Designing an antibody against an ArsR-type helix-turn-helix protein

This site asked a binder to solve two chemical problems at once: covering exposed aromatic and aliphatic side chains while accommodating the acidic and basic groups scattered among them. It spanned helices, strands and loops of a bacterial HTH arsR-type domain-containing protein. Nothing was measured at the bench; every structure and outcome came from computation.

The target sequence: MNLLKINKVLANQTRLDILKWLKNPEKNFPPHQDIKHFDFGVCVNNIRDKSGLSQSTISLYMSTMENVKLVILTRVGKWSYYKRNEETIANYLAEISKQLI

The starting antibody Fv: VH: EVQLVESGGGLVQPGGSLRLSCAASGFKAYVPSSNWVRQAPGKGLEWVGEIALKGYTTTTHYAESVKGRFTISRDDSKNSLYLQMNSLKTEDTAVYYCAREYYEYVPATGSYVSYFPWGQGTTVTVSS VL: DIVMTQTPLSLSVTPGQPASISCKSSQSVLDFMGFSLLNWVLQKPGQSPQRLIYEASNRASGVPDRFSGSGSGTDFTLKISRVEAEDVGVYYCMQYLSKYTFGQGTKLEIK

A model of the two together, with the target as the first chain:
């Protein structure tokens, strides 16, 4: 685990907000007729709409978070879905706790 | 495995209407994209239109040759796709296929499998 | 609309030999996430079409590894490393970025 890379990625309020939104997708994104759609996470288009980011910026941000394994991408047809990588987040929190507490 | 069966084809005069149906066998799955594709006799494949789930919205798109005359709809409770064809022309004569993308959870692997079945086709003949 | 142009329109191949089909789009089929939204589809004689390749280079489930797709943006290639008798049919490229469009088709036959 590269803590410095993860810290640099998390040093952005919008990327932090995206992770918070993805923790509770039902509360943060419009309801869906088929709850199974959140099994893949949230479509990048909906994340872009809520964040107000451009297409190029959301693409970069989601790729940046995926590269350090903070989120997991699932391709469904031509759409990209993202969910939190709970294992990475738990491991990161444990390592930060060991080093600072 | 999902199998698709088209129905509702037949012989119709120019200016007439037909409604095509595409039924899937007995199975609920996530279906992000549903398409109609046609093939005129002796010709290649031509996309007719799509009804797709884009996040929380349903969007439809049509080929210019059918826009305004054809309407795609889906009924998820019946696992069915429909094509309403109005103001039919002789150039609409073709075999009509439905093609739908399915995602299914596979417990043995803990992952999703996608597959993109096409039906066997239903023939529409528009002739005086 | 995005026009898809295939070459050649017809191929006659000796079994065991390679085959290559080109597909060119009139404009880029890259989406904003950087994926090339291009399928290769095969229609065998008397059968419904079936998807071979998606996202330009990914084989669909059950497709033999002698089929490979390559290319990005506007220029794409389908290769069959060793043609077999069951590979006969018409091959189509199809873009699915916007209002899906098919190429004209390439008929593959065995000599």

Numbering runs sequentially along each chain, without an antibody numbering scheme. Each mutant was made from, and compared with, the best design so far, called the working design.

Mutant 1 changed heavy-chain tyrosine 56 to leucine. The tyrosine had lain against target Phe29, Pro30, Pro31, His32 and Asn46. Predicted affinity decreased sharply, and no reliable complex emerged. Leucine probably could not replace the broad ring and its polar tip along this loop.

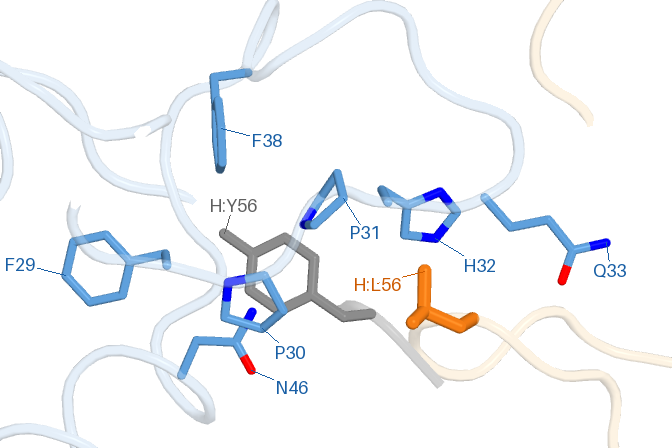
Heavy-chain tyrosine 56 to leucine near target Pro30 and His32, with the old side chain gray, the new one orange and target residues blue. Only one of the repeated predictions is pictured each time, with dashes for its possible hydrogen bonds; the text follows the consensus of the predictions, so the two can differ.

Mutant 2 changed light-chain aspartate 31 to methionine and leucine 37 to arginine. The aspartate had formed a salt bridge with target Arg75, and the leucine had touched target Lys78. The calculation strongly disfavored the pair and left the binding geometry uncertain. Removing an acid and adding a base beside two positive residues plausibly hurt, though neither change was tested alone.

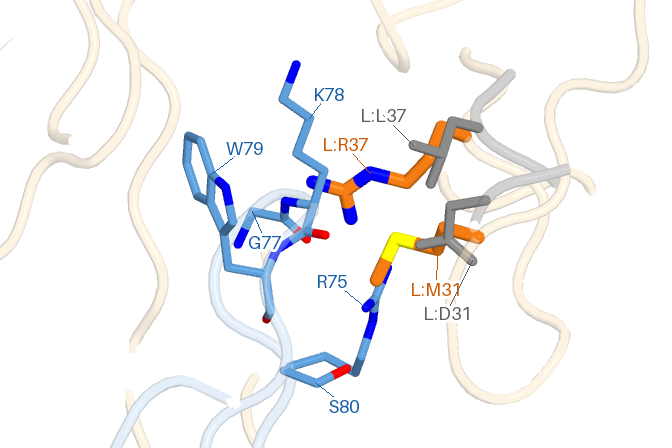
Light-chain aspartate 31 to methionine and leucine 37 to arginine, near target Arg75 and Lys78.

Mutant 3 changed heavy-chain tyrosine 103 to histidine and light-chain phenylalanine 35 to tryptophan. On the target, the tyrosine had touched Val76 and hydrogen-bonded to the backbone of Arg75 and Gly77, while the phenylalanine had rested on Arg75. Together they were predicted to impair binding severely. With no dependable structure, the responsible change could not be identified.

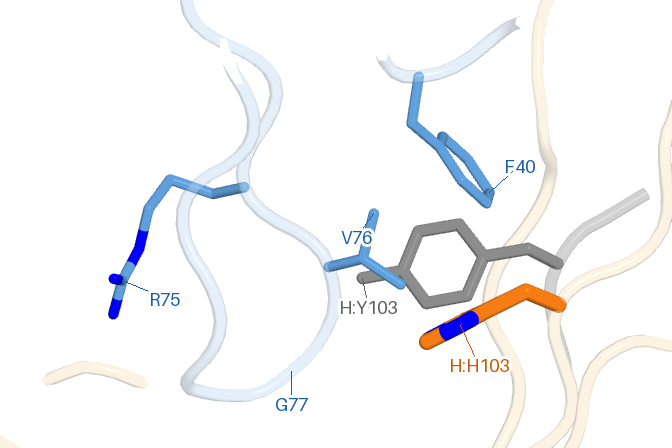
Heavy-chain tyrosine 103 to histidine, near target Arg75, Val76 and Gly77.

Mutant 4 changed heavy-chain tyrosine 56 to arginine, replacing the ring that met target Phe29 through His32 and Asn46. This was computed to be unfavorable. Arginine touched target Pro31 and made a backbone hydrogen bond with Gln33, while heavy-chain Lys54 lost contact with target Trp79. Reduced coverage of the loop probably outweighed the new bond.

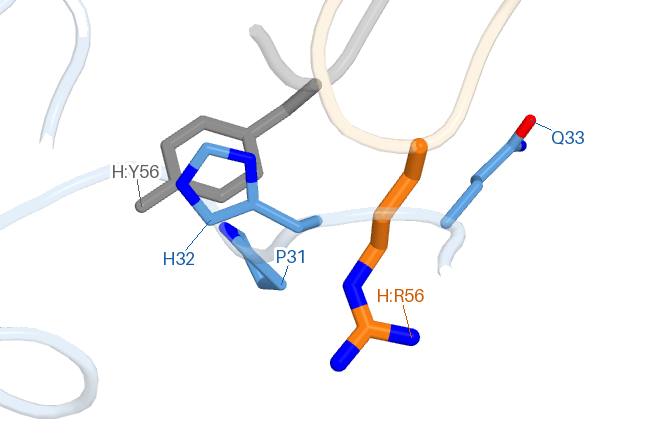
Heavy-chain tyrosine 56 to arginine, near target Pro31, His32 and Gln33.

Mutant 5 changed light-chain phenylalanine 35 to aspartate, where the ring had met target Arg75. Predicted affinity decreased steeply, and the antibody could not be placed reliably. An acid beside arginine sounds attractive, but the aromatic face likely supplied packing and cation–π attraction that a short carboxylate could not replace.

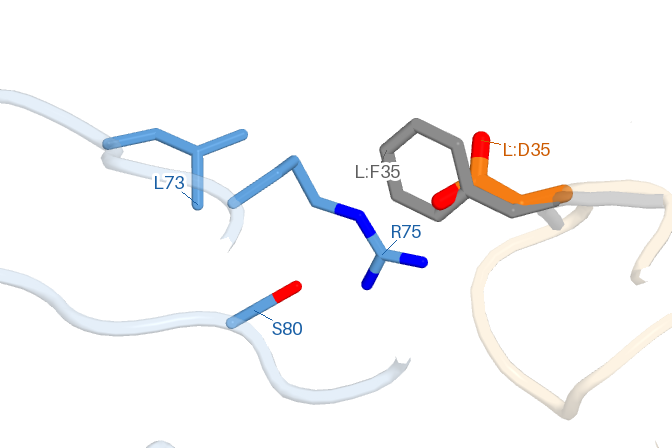
Light-chain phenylalanine 35 to aspartate, near target Leu73, Arg75 and Ser80.

Mutant 6 changed light-chain leucine 37 to aspartate at its contact with target Lys78. The calculation heavily disfavored it, yielding no trustworthy complex. Leucine may have suited the hydrocarbon stem of the lysine, which would also fit the result of mutant 2, carrying the opposite charge here.

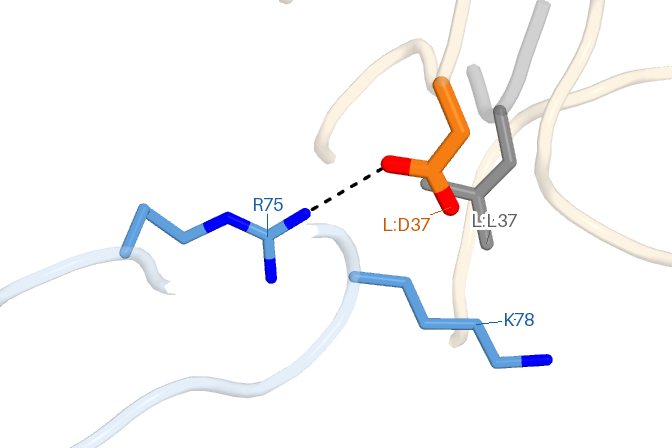
Light-chain leucine 37 to aspartate, near target Arg75 and Lys78.

Mutant 7 changed heavy-chain lysine 54 to glutamate. The lysine had leaned on target Trp79. Predicted affinity increased, and this became the working design. Glutamate touched the same tryptophan, so contacts did not explain the gain; removing a positive charge near a basic stretch of the target may have helped.

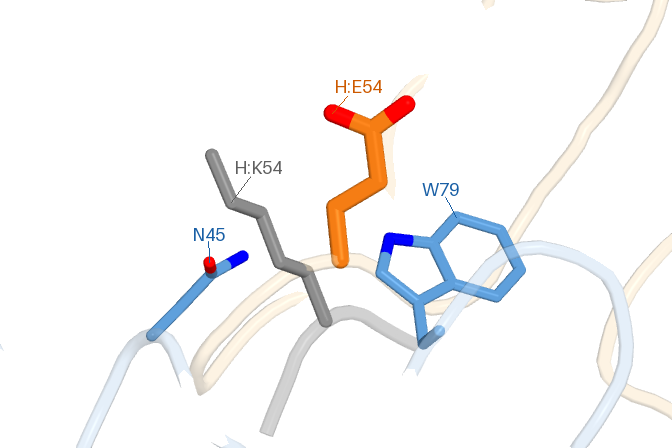
Heavy-chain lysine 54 to glutamate, near target Asn45 and Trp79.

Mutant 8 changed heavy-chain threonine 58 to leucine and light-chain methionine 33 to asparagine. The threonine had hydrogen-bonded to target Asp34, and the methionine had nestled against target Val44, Ser59 and Tyr82. The combination was computed to be highly unfavorable. The antibody shifted, with leucine touching Asp34 and making a backbone hydrogen bond to it, and asparagine bonding only to Ser59. Lost nonpolar packing by methionine was a plausible cause, although the changes were not separated.

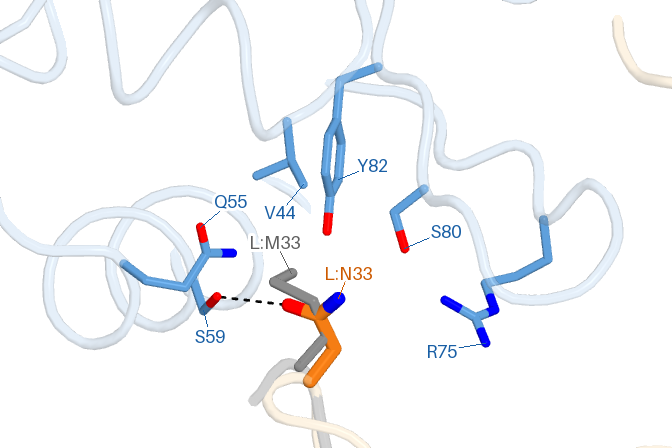
Light-chain methionine 33 to asparagine, near target Val44, Ser59 and Tyr82.

Mutant 9 changed heavy-chain glutamate 54 to valine and threonine 58 to lysine. These had contacted target Trp79 and Asp34, respectively. Predicted affinity was about the same, and the pair was not kept. Valine still met Trp79, while lysine found no lasting partner. Unless the effects cancelled, position 54 apparently did not require an acid.

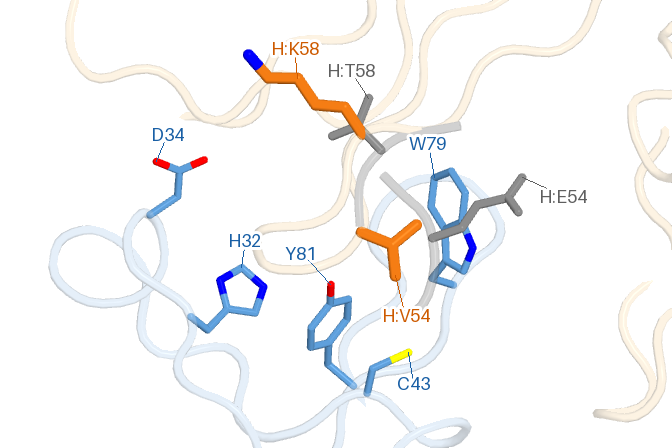
Heavy-chain glutamate 54 to valine and threonine 58 to lysine, near target Trp79 and Asp34.

Mutant 10 changed heavy-chain glycine 55 to leucine. The glycine had made a backbone hydrogen bond to target His32. The calculation was essentially indifferent, so glycine stayed. Leucine reached target Cys43, Asn45 and Asn46, but heavy-chain Tyr56 left Asn46 and bonded to target Asp49. These and other exchanges may have balanced out.

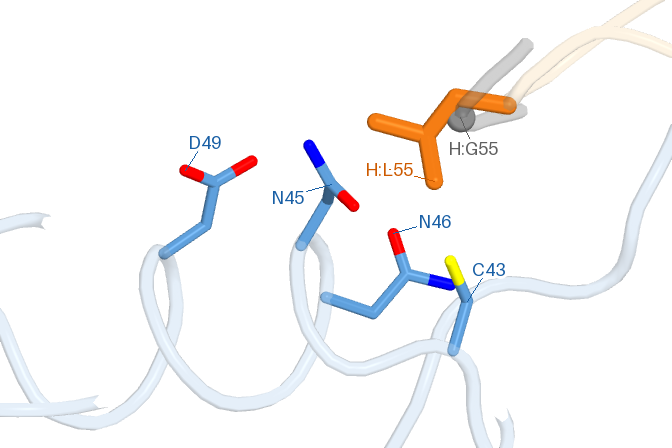
Heavy-chain glycine 55 to leucine, near target Cys43, Asn45 and Asn46.

Mutant 11 changed heavy-chain glycine 55 to proline, at that same backbone link to target His32. It was predicted to improve binding and joined the working design. Proline fitted against target Cys43, Asn45 and Trp79. Heavy-chain Glu54 took over the His32 bond and Tyr56 bonded to target Asp49, although light-chain Asp31 lost its salt bridge. Since leucine had brought similar new bonds without benefit, proline's advantage may have come from stiffening the loop or reaching Trp79.

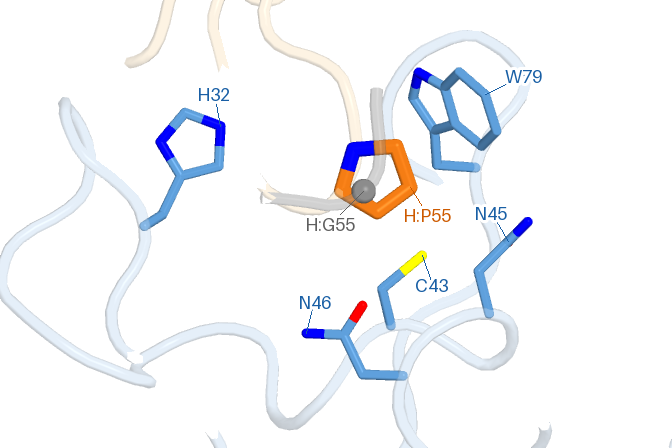
Heavy-chain glycine 55 to proline, near target Cys43, Asn45 and Trp79.

Mutant 12 changed heavy-chain proline 32 to tyrosine and tyrosine 103 to isoleucine. Both old residues had touched target Val76, and the tyrosine had also contacted target Gly77, bonding to its backbone. The pair was favored by the calculation and carried forward. The new tyrosine covered Val76 and Gly77, while isoleucine met target Phe40 and Val76. Heavy-chain Leu53, Thr57 and Thr58 gained hydrogen bonds to target Trp79, Gln33 and Asp34, respectively. The two changes perhaps shared the nonpolar patch better, but neither could be credited alone.

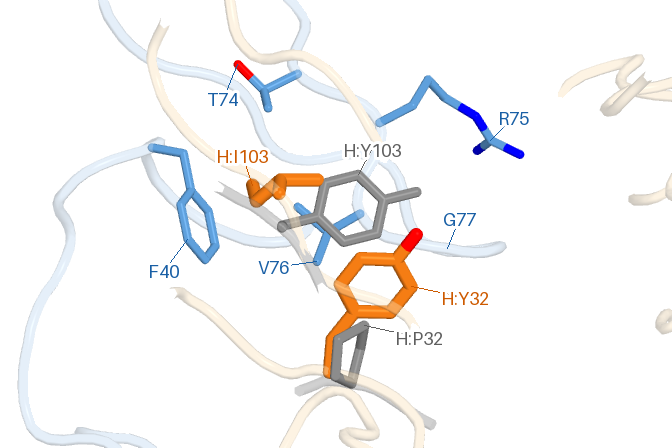
Heavy-chain proline 32 to tyrosine and tyrosine 103 to isoleucine, near target Phe40, Val76 and Gly77.

Mutant 13 changed heavy-chain tyrosine 112 to tryptophan. The tyrosine had sat against target Phe40 and Thr74. Predicted affinity hardly moved, and tyrosine was retained. Tryptophan kept both contacts and added target Asp39, suggesting that the smaller ring already covered the useful surface.

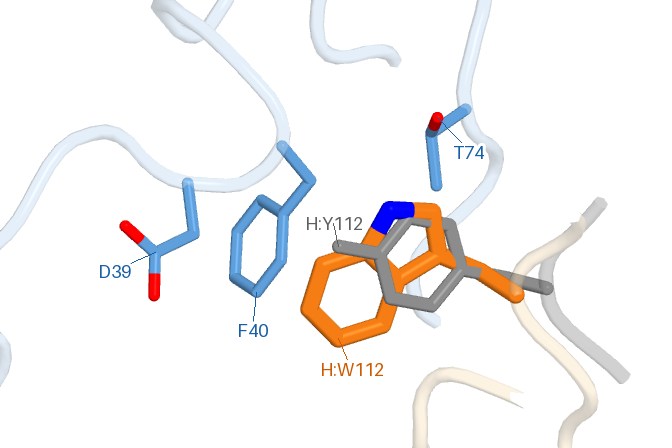
Heavy-chain tyrosine 112 to tryptophan, near target Asp39, Phe40 and Thr74.

Mutant 14 changed heavy-chain tyrosine 56 to lysine. By now the tyrosine touched target Pro30 and Asn46, hydrogen-bonded to Asp49 and paired backbones with Gln33. The change was computed to be roughly neutral and was not adopted. Lysine preserved the backbone bond and formed a salt bridge with Asp49, possibly compensating for the ring. Leucine and arginine had been tried before this position engaged Asp49, so the surrounding loop may explain the contrast.

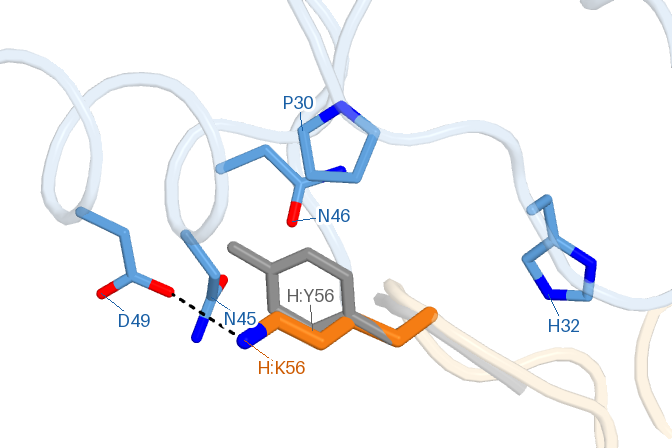
Heavy-chain tyrosine 56 to lysine, near target Pro30, Asn46 and Asp49.

Mutant 15 changed heavy-chain leucine 53 to glycine. The leucine had pressed against target His32 and Ile35 and made a backbone hydrogen bond to Trp79. Predicted affinity decreased greatly, so leucine remained. Glycine held no persistent contact, and heavy-chain Tyr32, Pro55 and Thr57 lost their packing against target Gly77, Cys43 and Gln33, respectively. Leucine probably anchored the loop and positioned its neighbors.

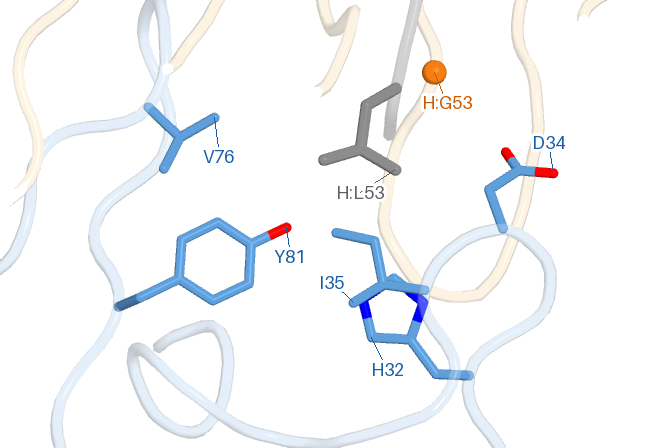
Heavy-chain leucine 53 to glycine, near target His32 and Ile35.

The best design overall was mutant 12, strongly favored over the start by the calculation. It carried four heavy-chain changes: proline 32 to tyrosine, lysine 54 to glutamate, glycine 55 to proline and tyrosine 103 to isoleucine. Its interface was confidently predicted and again included the salt bridge from light-chain Asp31 to target Arg75.

Its sequence: VH: EVQLVESGGGLVQPGGSLRLSCAASGFKAYVYSSNWVRQAPGKGLEWVGEIALEPYTTTTHYAESVKGRFTISRDDSKNSLYLQMNSLKTEDTAVYYCAREYIEYVPATGSYVSYFPWGQGTTVTVSS VL: DIVMTQTPLSLSVTPGQPASISCKSSQSVLDFMGFSLLNWVLQKPGQSPQRLIYEASNRASGVPDRFSGSGSGTDFTLKISRVEAEDVGVYYCMQYLSKYTFGQGTKLEIK

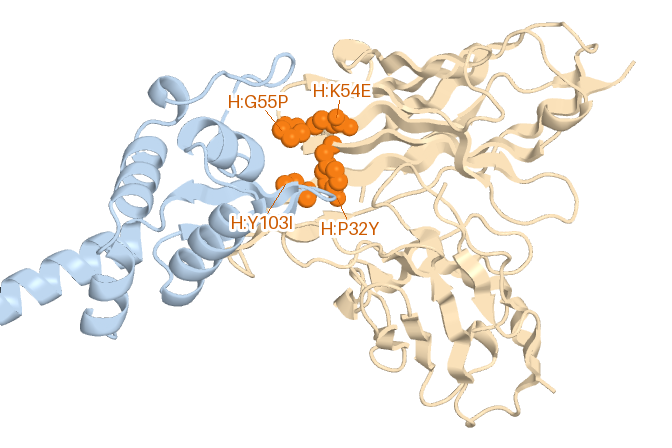
The whole final complex, with the target pale blue, the antibody pale orange and side chains that differ from the start as orange spheres.

So what did this target want? In the heavy chain, the predictions favored a hydrophobic anchor at 53, glutamate over lysine at 54, and proline at 55 against target Cys43 and Trp79. Tyrosine suited position 56, with lysine tolerated where it could reach target Asp49. Heavy-chain Tyr32 and Ile103 were favored together over target Phe40, Val76 and Gly77, while a larger ring at heavy-chain 112 added nothing.

In the light chain, the predictions favored keeping aromatic Phe35 against target Arg75 and nonpolar Leu37 against target Lys78. Paired changes argued less directly for keeping light-chain Asp31 and Met33. The calculations warned against stripping the heavy-chain anchor down to glycine, and against replacing those light-chain packing residues with acids merely because their partners were basic.